A binder for this site on the 4-vinyl reductase 4VR domain-containing protein from Cyanophyceae faced a mixed chemical problem. The largely helical surface placed valine, isoleucine and tyrosine among arginines and glutamates, so nonpolar side chains had to be covered without stranding the neighbouring charges. All structures and outcomes described here were predicted by computation, and none was checked by experiment.

Target sequence: MTTLQELLQDQILPGHCFSPAYYIRPDIHSGLLYSRGGYRLAAFPMPLLEAIYAGLRYETGQATRVILYNCGREWGEAFFRRIEDELSRYYQQPLQELPMGIFLDALSDLWATHGWGRLELDFSAADRGLVQAKIRNSGFALAARASLRPEELSARREPAGHLEAGMLAGLFSLLSERDLVCVQTTCESLGADLNRFLIGTAQRLHNCEEWVRKGFSHEEIWDRLAAGS

Starting nanobody (VHH): QVQLQESGGGVVGPGGSLRLACAFSGRLTRNYITAWFRQTPGEERDFVAAIDWSGVIASYGDFVEGRFTITRDNAKNTVNLQMNFLKPEDTADYYCAALRISSRRMSNVYWGQGTQVTVSS

Co-folded model of the target and the binder:
């Protein structure tokens, strides 16, 4: 009997765990949508996300940023447990025994299959306590932009990926077993070509929100963090 | 059950500074946001500032205009509001709050009793 470890080490497995052809399981008669691992899903068209964001901003004003981050953090922890369960069952071994490359590819496919955009992670500075994330075509950034009226668009100067930042913080805090935070540095809602995020400890990143507010570029922030390592 | 106790309110001239503190009795889990609100008589409470449990992610009401800074000290179980360049319009009762939004537990809001800030010319 061929073990999952043998398949992972030497072969490209047919179909990824999160491949759309195999992962999303609709049942038209019941109206239920499930993941391969049995988790209940729902598909959200962009106007629904836009309406939710507009309503939340109306009700919570400037507090929306911290609220969304906190909600994202809680969801990111729950999402990590889902990924851990689905990956470990699919490959029949604990998540920590999977090759990192397989995990990163699976996470990127997960994002794309759910329509959250294309996620790319950079671990080149992880030994210095810093991880970078890039997301293109964020469904959340697009919904946040589309939920603004034209006059609000001209006045908006802050990144809108607060839910995603919280999610990344929660996910990577559980993955690393450390308390991590995530600060967004560029955003598609502000005209950038992609959304960029920094992940690290509160000690490392405590100035980053201020630097973003002052208009520092991602590269200027990165250089300051790298110089202080 | 969490109880919140504010301190640091008082009377100050325009342009002055005050530092408000909010101490928590009991244990807050990491899913609590801590915040400051203010209220003048006959009006609804206005959002002043909020901060996540890590102390890194903060947000401010538009009227703050860079004059206030919220900080959180988890070792002391406090959240502070440094208020600089105070204006008569900042005169209000200031309330500390702790807010929990959780998919697994009922959402909850704890409020302090408030501390008065008066900015008089």

Residues were numbered sequentially along each chain, without an antibody scheme. All edits were to the binder, and each candidate was built from and compared with the best design so far.

## Candidate 1

With Arg30His, Asp52Leu, Ala58Ile and Ile101His, predicted affinity fell sharply. Arg30 in CDR1 had formed salt bridges with target Glu77 and Asp179, Asp52 in CDR2 had rested against target Tyr69, and Ile101 in CDR3 had covered target Ile67 and Cys71. No reliable binding geometry emerged, leaving the cause unresolved.

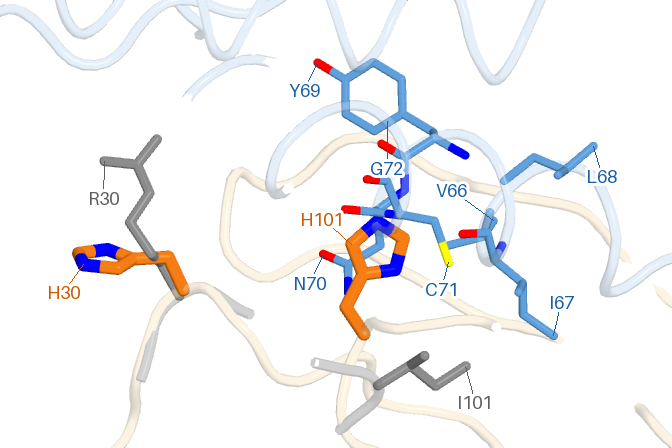
Ile101His and Arg30His overlaid on the earlier pose near target Ile67 and Cys71, with old side chains gray, new ones orange and target residues blue. Throughout, dashed lines are the polar contacts of just the one model drawn; a bond that most other predictions lack is treated as absent in the text.

## Candidate 2

Asn31His, Ala50Lys, Ser59Ala and Ser102Lys were expected to give a much weaker binder, which could not be placed confidently. Lysine may have been too large for the space where Ala50 met target Val66. The serine edits also removed hydroxyls that had hydrogen-bonded to the target's Gln62 backbone and Glu74.

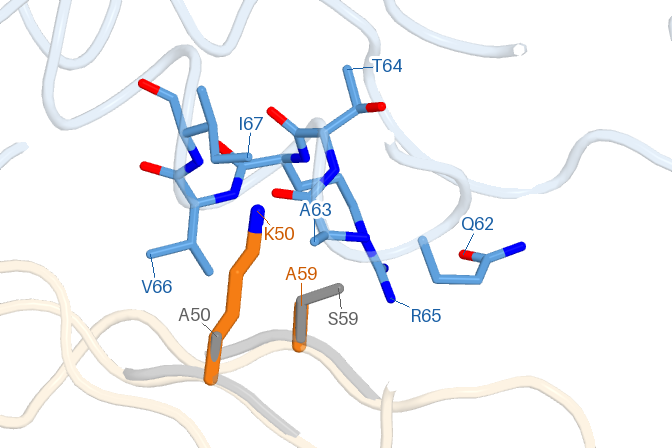
Ala50Lys and Ser59Ala overlaid on the earlier pose near target Gln62 and Val66.

## Candidate 3

Predicted affinity decreased greatly with Arg30Lys, Ile57Met, Ile101Val and Ser102Asn. Ile57 had lain against target Tyr69 and Glu209, but the new contacts were uncertain. Each edit kept its chemical class, suggesting that shape or reach mattered somewhere in this set.

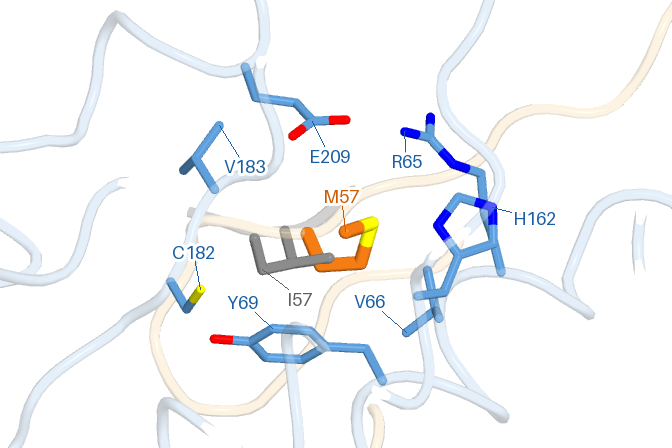
Ile57Met beside target Tyr69 and Glu209.

## Candidate 4

Asn31Ser, Arg100Lys and Arg104Asp left predicted affinity essentially unchanged and were not retained. Position 31 kept its backbone hydrogen bond to target Asn70, while position 100 still lacked a steady partner. Removing the positive charge of Arg104 near target Arg81 brought no net benefit in this combination, even with a new backbone hydrogen bond between binder Arg30 and target Arg73.

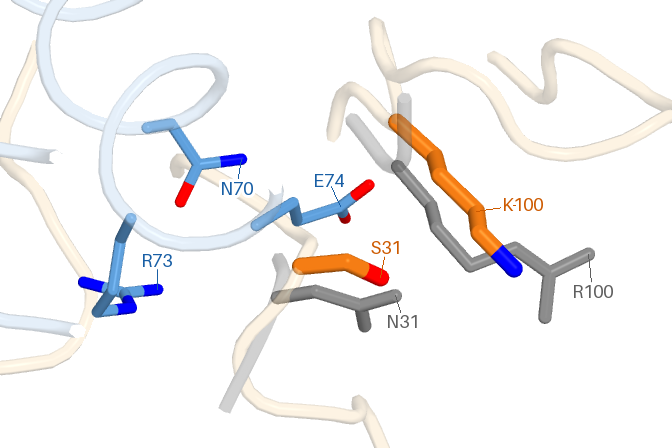
Asn31Ser and Arg100Lys with target Asn70, Arg73 and Glu74.

## Candidate 5

Combining Arg30Asn, Ile33Met, Asp52Ile and Ala58Thr made predicted affinity fall steeply. Neutral asparagine could not replace the Arg30 salt bridges, and methionine may have fitted poorly where Ile33 covered target Val66, Ile67 and Asn70. The modelled complex was too uncertain to confirm either explanation.

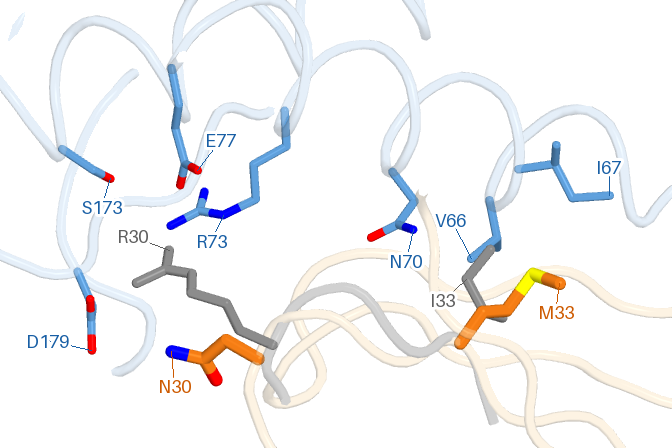
Arg30Asn and Ile33Met overlaid on the earlier pose near target Val66, Asn70 and Glu77.

## Candidate 6

Ile51Phe, Trp53Gln, Ile57Leu and Ser59Glu, all in CDR2, produced a large decrease in predicted affinity. Trp53 had leaned on target Asp179, and Ser59 on target Arg65. No dependable pose remained, perhaps because several neighbouring contacts were reshaped together.

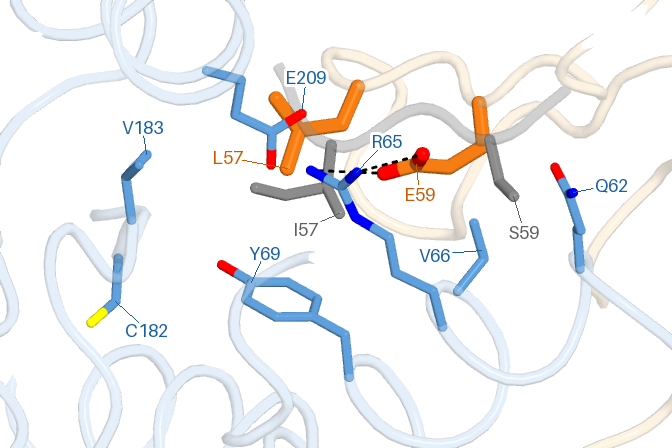
Ser59Glu and Ile57Leu beside target Gln62, Arg65 and Tyr69.

## Candidate 7

The candidate carrying Arg30Lys, Val56Pro and Ile57His was expected to be a far weaker binder. Val56 had nestled among target Val181, Ala202 and His206. Proline could have distorted this loop and histidine made it more polar, although the new arrangement was unresolved.

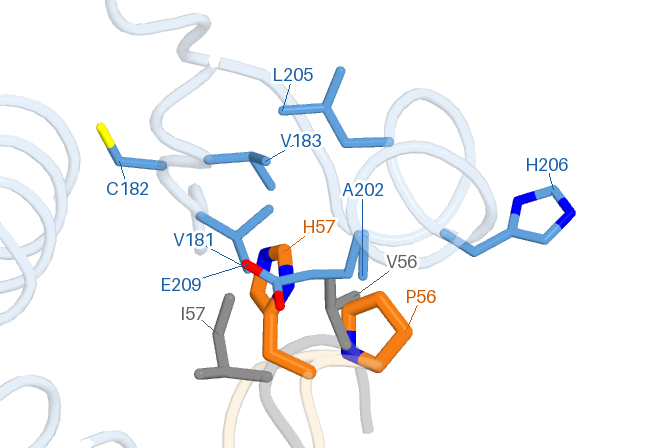
Ile57His and Val56Pro overlaid on the earlier pose near target Val181, His206 and Glu209.

## Candidate 8

With Arg30His, Tyr32Trp and Ala58Lys, predicted affinity rose, and all three were carried forward. His30 gave up the salt bridges but settled against target Arg73, plausibly easing repulsion between two arginines. Ala58 had only grazed the target, whereas Lys58 made backbone hydrogen bonds with its Arg65 and Glu209. Trp32 merely brushed target Asn70.

Elsewhere, binder Ile101 gained contact with target Asn70, while binder Asn31, Asp52 and Trp53 lost interactions with target Asn70, Tyr69 and Asp179, respectively. No single edit could be credited.

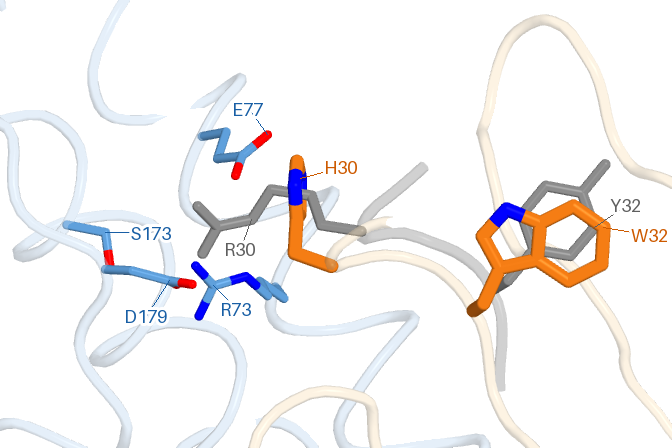
Arg30His and Tyr32Trp with target Arg73, Glu77 and Asp179.

## Candidate 9

Asn31Ser, Arg100Leu, Arg104Ser and Arg105Glu increased predicted affinity and were kept. Ser31 turned a glancing contact with target Glu74 into a hydrogen bond, a natural pairing of hydroxyl and carboxylate, and binder His30 gained a backbone hydrogen bond to target Asn70. The three CDR3 positions had no steady contacts before or after. Because Asn31Ser also appeared in candidate 4 without benefit, context or the reduced positive charge may have contributed.

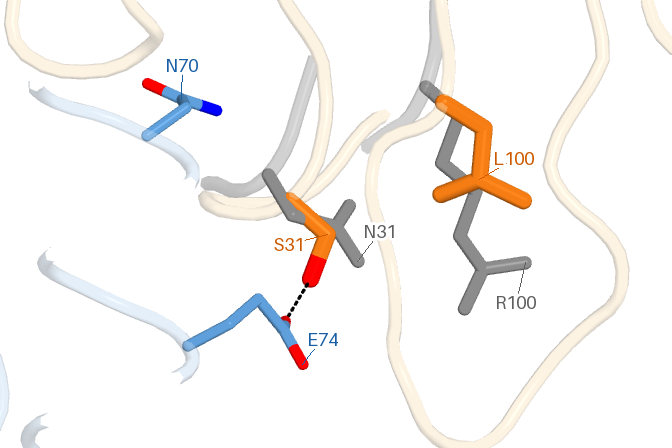
Asn31Ser and Arg100Leu with target Asn70 and Glu74.

## Candidate 10

After His30Ser, Ile33Val, Ile101Leu and Ser103Leu, predicted affinity fell. The smaller Ser30 lost a hydrogen bond to target Glu77, Val33 no longer reached target Ile67, and Leu101 lost target Cys71. Leu103 kept the backbone hydrogen bond to target Glu74 but lacked the side-chain one. Together, these losses probably loosened the interface.

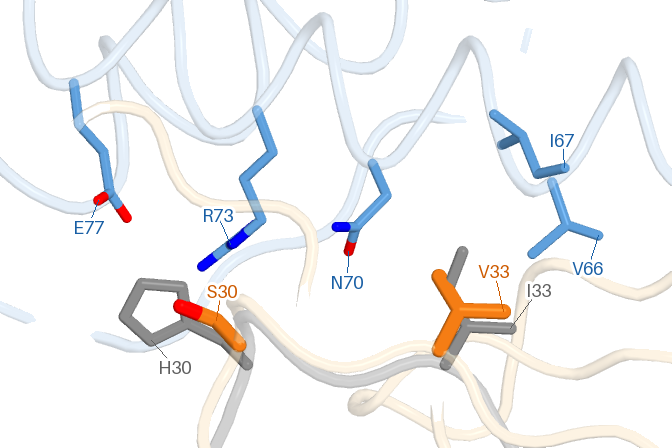
His30Ser and Ile33Val near target Ile67, Arg73 and Glu77.

## Candidate 11

Val56Thr, Ser59Ala and Ser102Ala led to a steep fall in predicted affinity, with no trustworthy pose. Threonine resembles valine in shape but would bring a hydroxyl beside nonpolar target Val181 and Ala202. Ala59 could not preserve the side-chain hydrogen bond to the target Gln62 backbone. Either might have been costly, whereas Ser102 had only skimmed target Glu74.

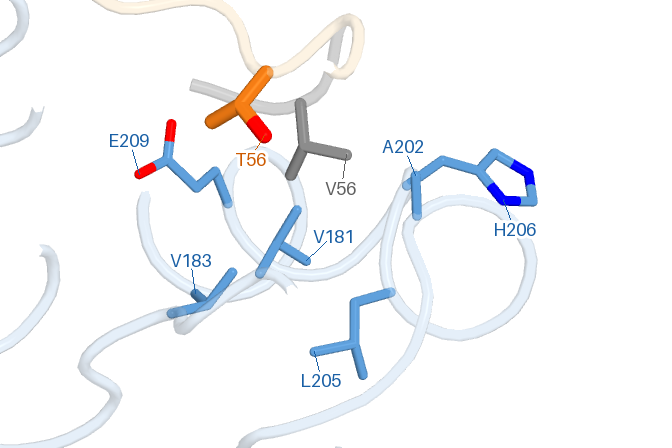
Val56Thr overlaid on the earlier pose near target Val181, Ala202 and His206.

## Candidate 12

With Ser54Ile, Val56Thr and Ser59Thr, the design was expected to be a much weaker binder. Ser54 had sat at the edge of target Val181 and Ala202. Thr59 retained a hydroxyl, so added bulk at 54 or 59, or polarity at 56, offered possible explanations, but the placement was uncertain.

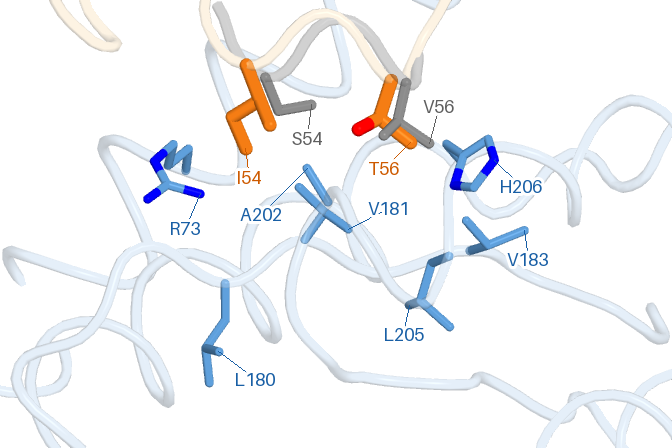
Val56Thr and Ser54Ile overlaid on the earlier pose near target Val181 and Ala202.

## Candidate 13

The CDR3 edits Ile101Leu, Ser103Ile, Met106Pro and Val109Leu increased predicted affinity and joined the best design so far. Leu101 touched target Ile67 and Cys71 more lightly than isoleucine had, and Ile103 kept only the backbone hydrogen bond to target Glu74. Positions 106 and 109 still had no steady partner. The contacts did not explain the gain, though proline may have stiffened the loop.

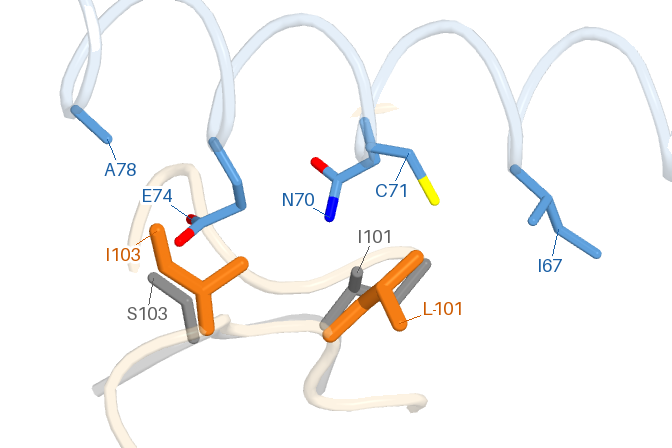
Ile101Leu and Ser103Ile near target Ile67, Cys71 and Glu74.

## Candidate 14

On introducing Ser54Arg, Ile57Leu, Ser59Asn and Ser102Arg, predicted affinity decreased sharply. Two small peripheral serines became long cations, and the side chains facing target Tyr69 and Arg65 changed shape. Crowding was plausible, but no reliable complex was available to show it.

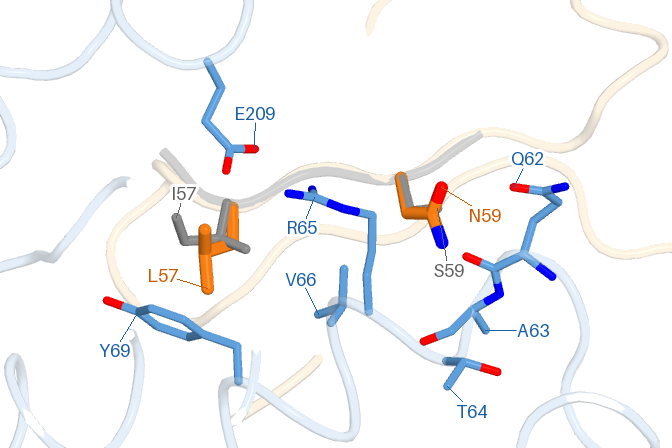
Ile57Leu and Ser59Asn overlaid on the earlier pose near target Arg65 and Tyr69.

## Candidate 15

Thr29Asn, Pro106Arg and Asn108Arg left predicted affinity about level and were not adopted. None of these positions contacted the target consistently before or after. The tolerated loss of Pro106 argued against proline stiffening as the main explanation for candidate 13.

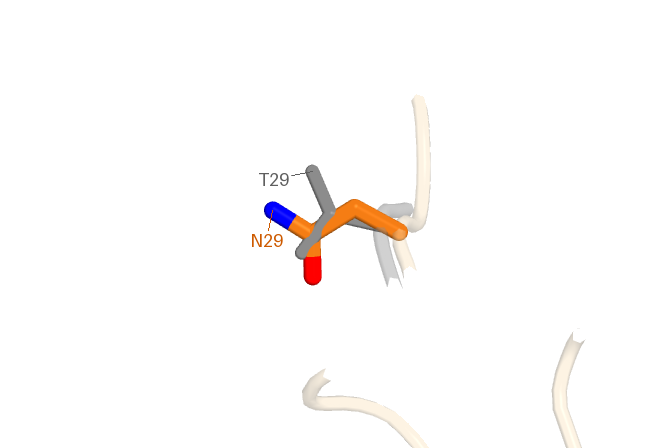
Thr29Asn, with no target residue close enough to be drawn.

## Candidate 16

Ser31Thr, Ser59Trp and Leu101Lys caused a large fall in predicted affinity. Trp59 spread across target Arg65, Val66 and Tyr69 without the hydrogen bond to Gln62, and the binder shifted, possibly to accommodate the ring. Thr31 lost the hydrogen bonds to target Asn70 and Glu74, and Lys101 found no partner. Binder His30 lost target Arg73 and Glu77, and binder Ile33 lost target Ile67. New contacts from binder Phe37, Phe47 and Val56 apparently did not compensate.

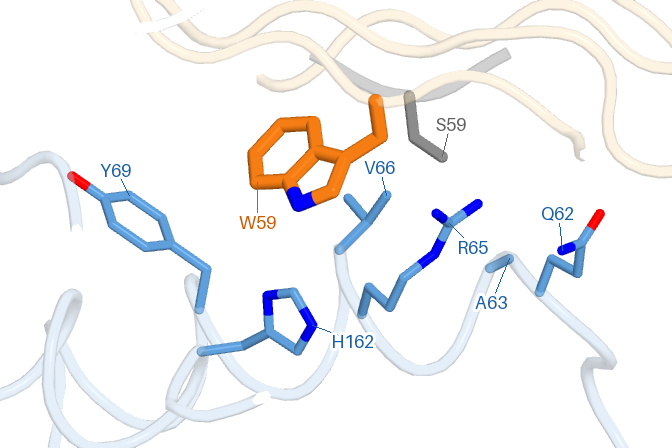
Ser59Trp beside target Gln62, Arg65, Val66 and Tyr69.

## Candidate 17

Asp52Pro, Val56Leu and Ser59Glu were expected to yield a far weaker binder. Yet Pro52 added contact with target Val66, Leu56 reached target Leu205, and Glu59 formed salt bridges with target Arg65 and Arg156. Binder Ser54 and Ile57 also gained contacts. Loop strain or the lost hydrogen bond to the target Gln62 backbone may have outweighed these additions, but the contacts alone did not explain the result.

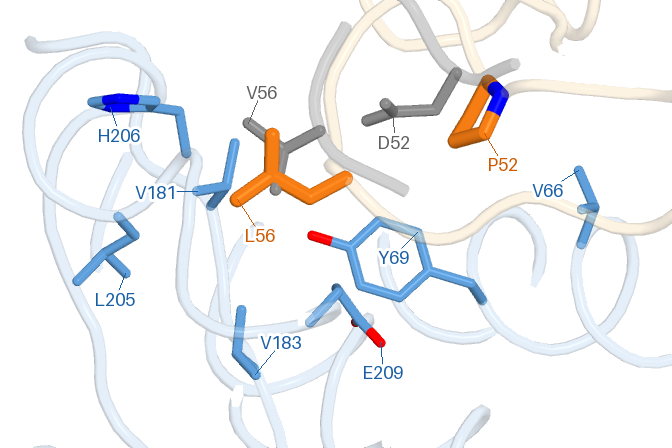
Val56Leu and Asp52Pro near target Val66, Tyr69 and Leu205.

## The best design and what the target favored

Candidate 13 was the overall best, carrying its own edits and those of candidates 8 and 9. Its interface was confidently modelled, and its predicted affinity was far above that of the start.

Final sequence: QVQLQESGGGVVGPGGSLRLACAFSGRLTHSWITAWFRQTPGEERDFVAAIDWSGVIKSYGDFVEGRFTITRDNAKNTVNLQMNFLKPEDTADYYCAALLLSISEPSNLYWGQGTQVTVSS

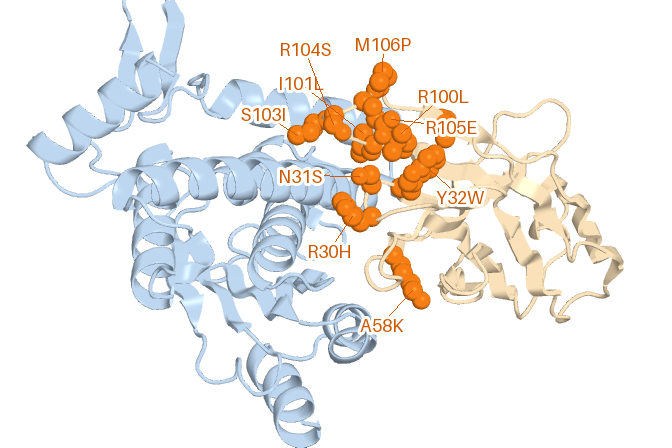
The final complex, with the target pale blue, the binder pale orange and side chains differing from the start as orange spheres.

The predictions favored a preserved CDR2 core: Asp52 and branched Ile57 against target Tyr69, compact nonpolar Val56 against target Val181, Ala202 and His206, and small Ser59 hydrogen-bonding to the target Gln62 backbone. Every candidate that altered one of these four lost substantial predicted affinity, although none was edited alone. Nonpolar binder Ile33, Phe47 and Ala50 covered the target stretch from Gln62 to Asn70.

Around that core, the predictions favored hydrogen-bonding groups: His30 for target Glu77, Ser31 for target Glu74, and backbone bonds linking positions 58 and 103 to target Arg65 and Glu74. CDR3 accepted more varied side chains, including fewer arginines. The combinations to avoid, by prediction, were those that shortened the side chains at 30 and 33 or brought bulk, proline or altered polarity into the CDR2 core, even when they added contacts.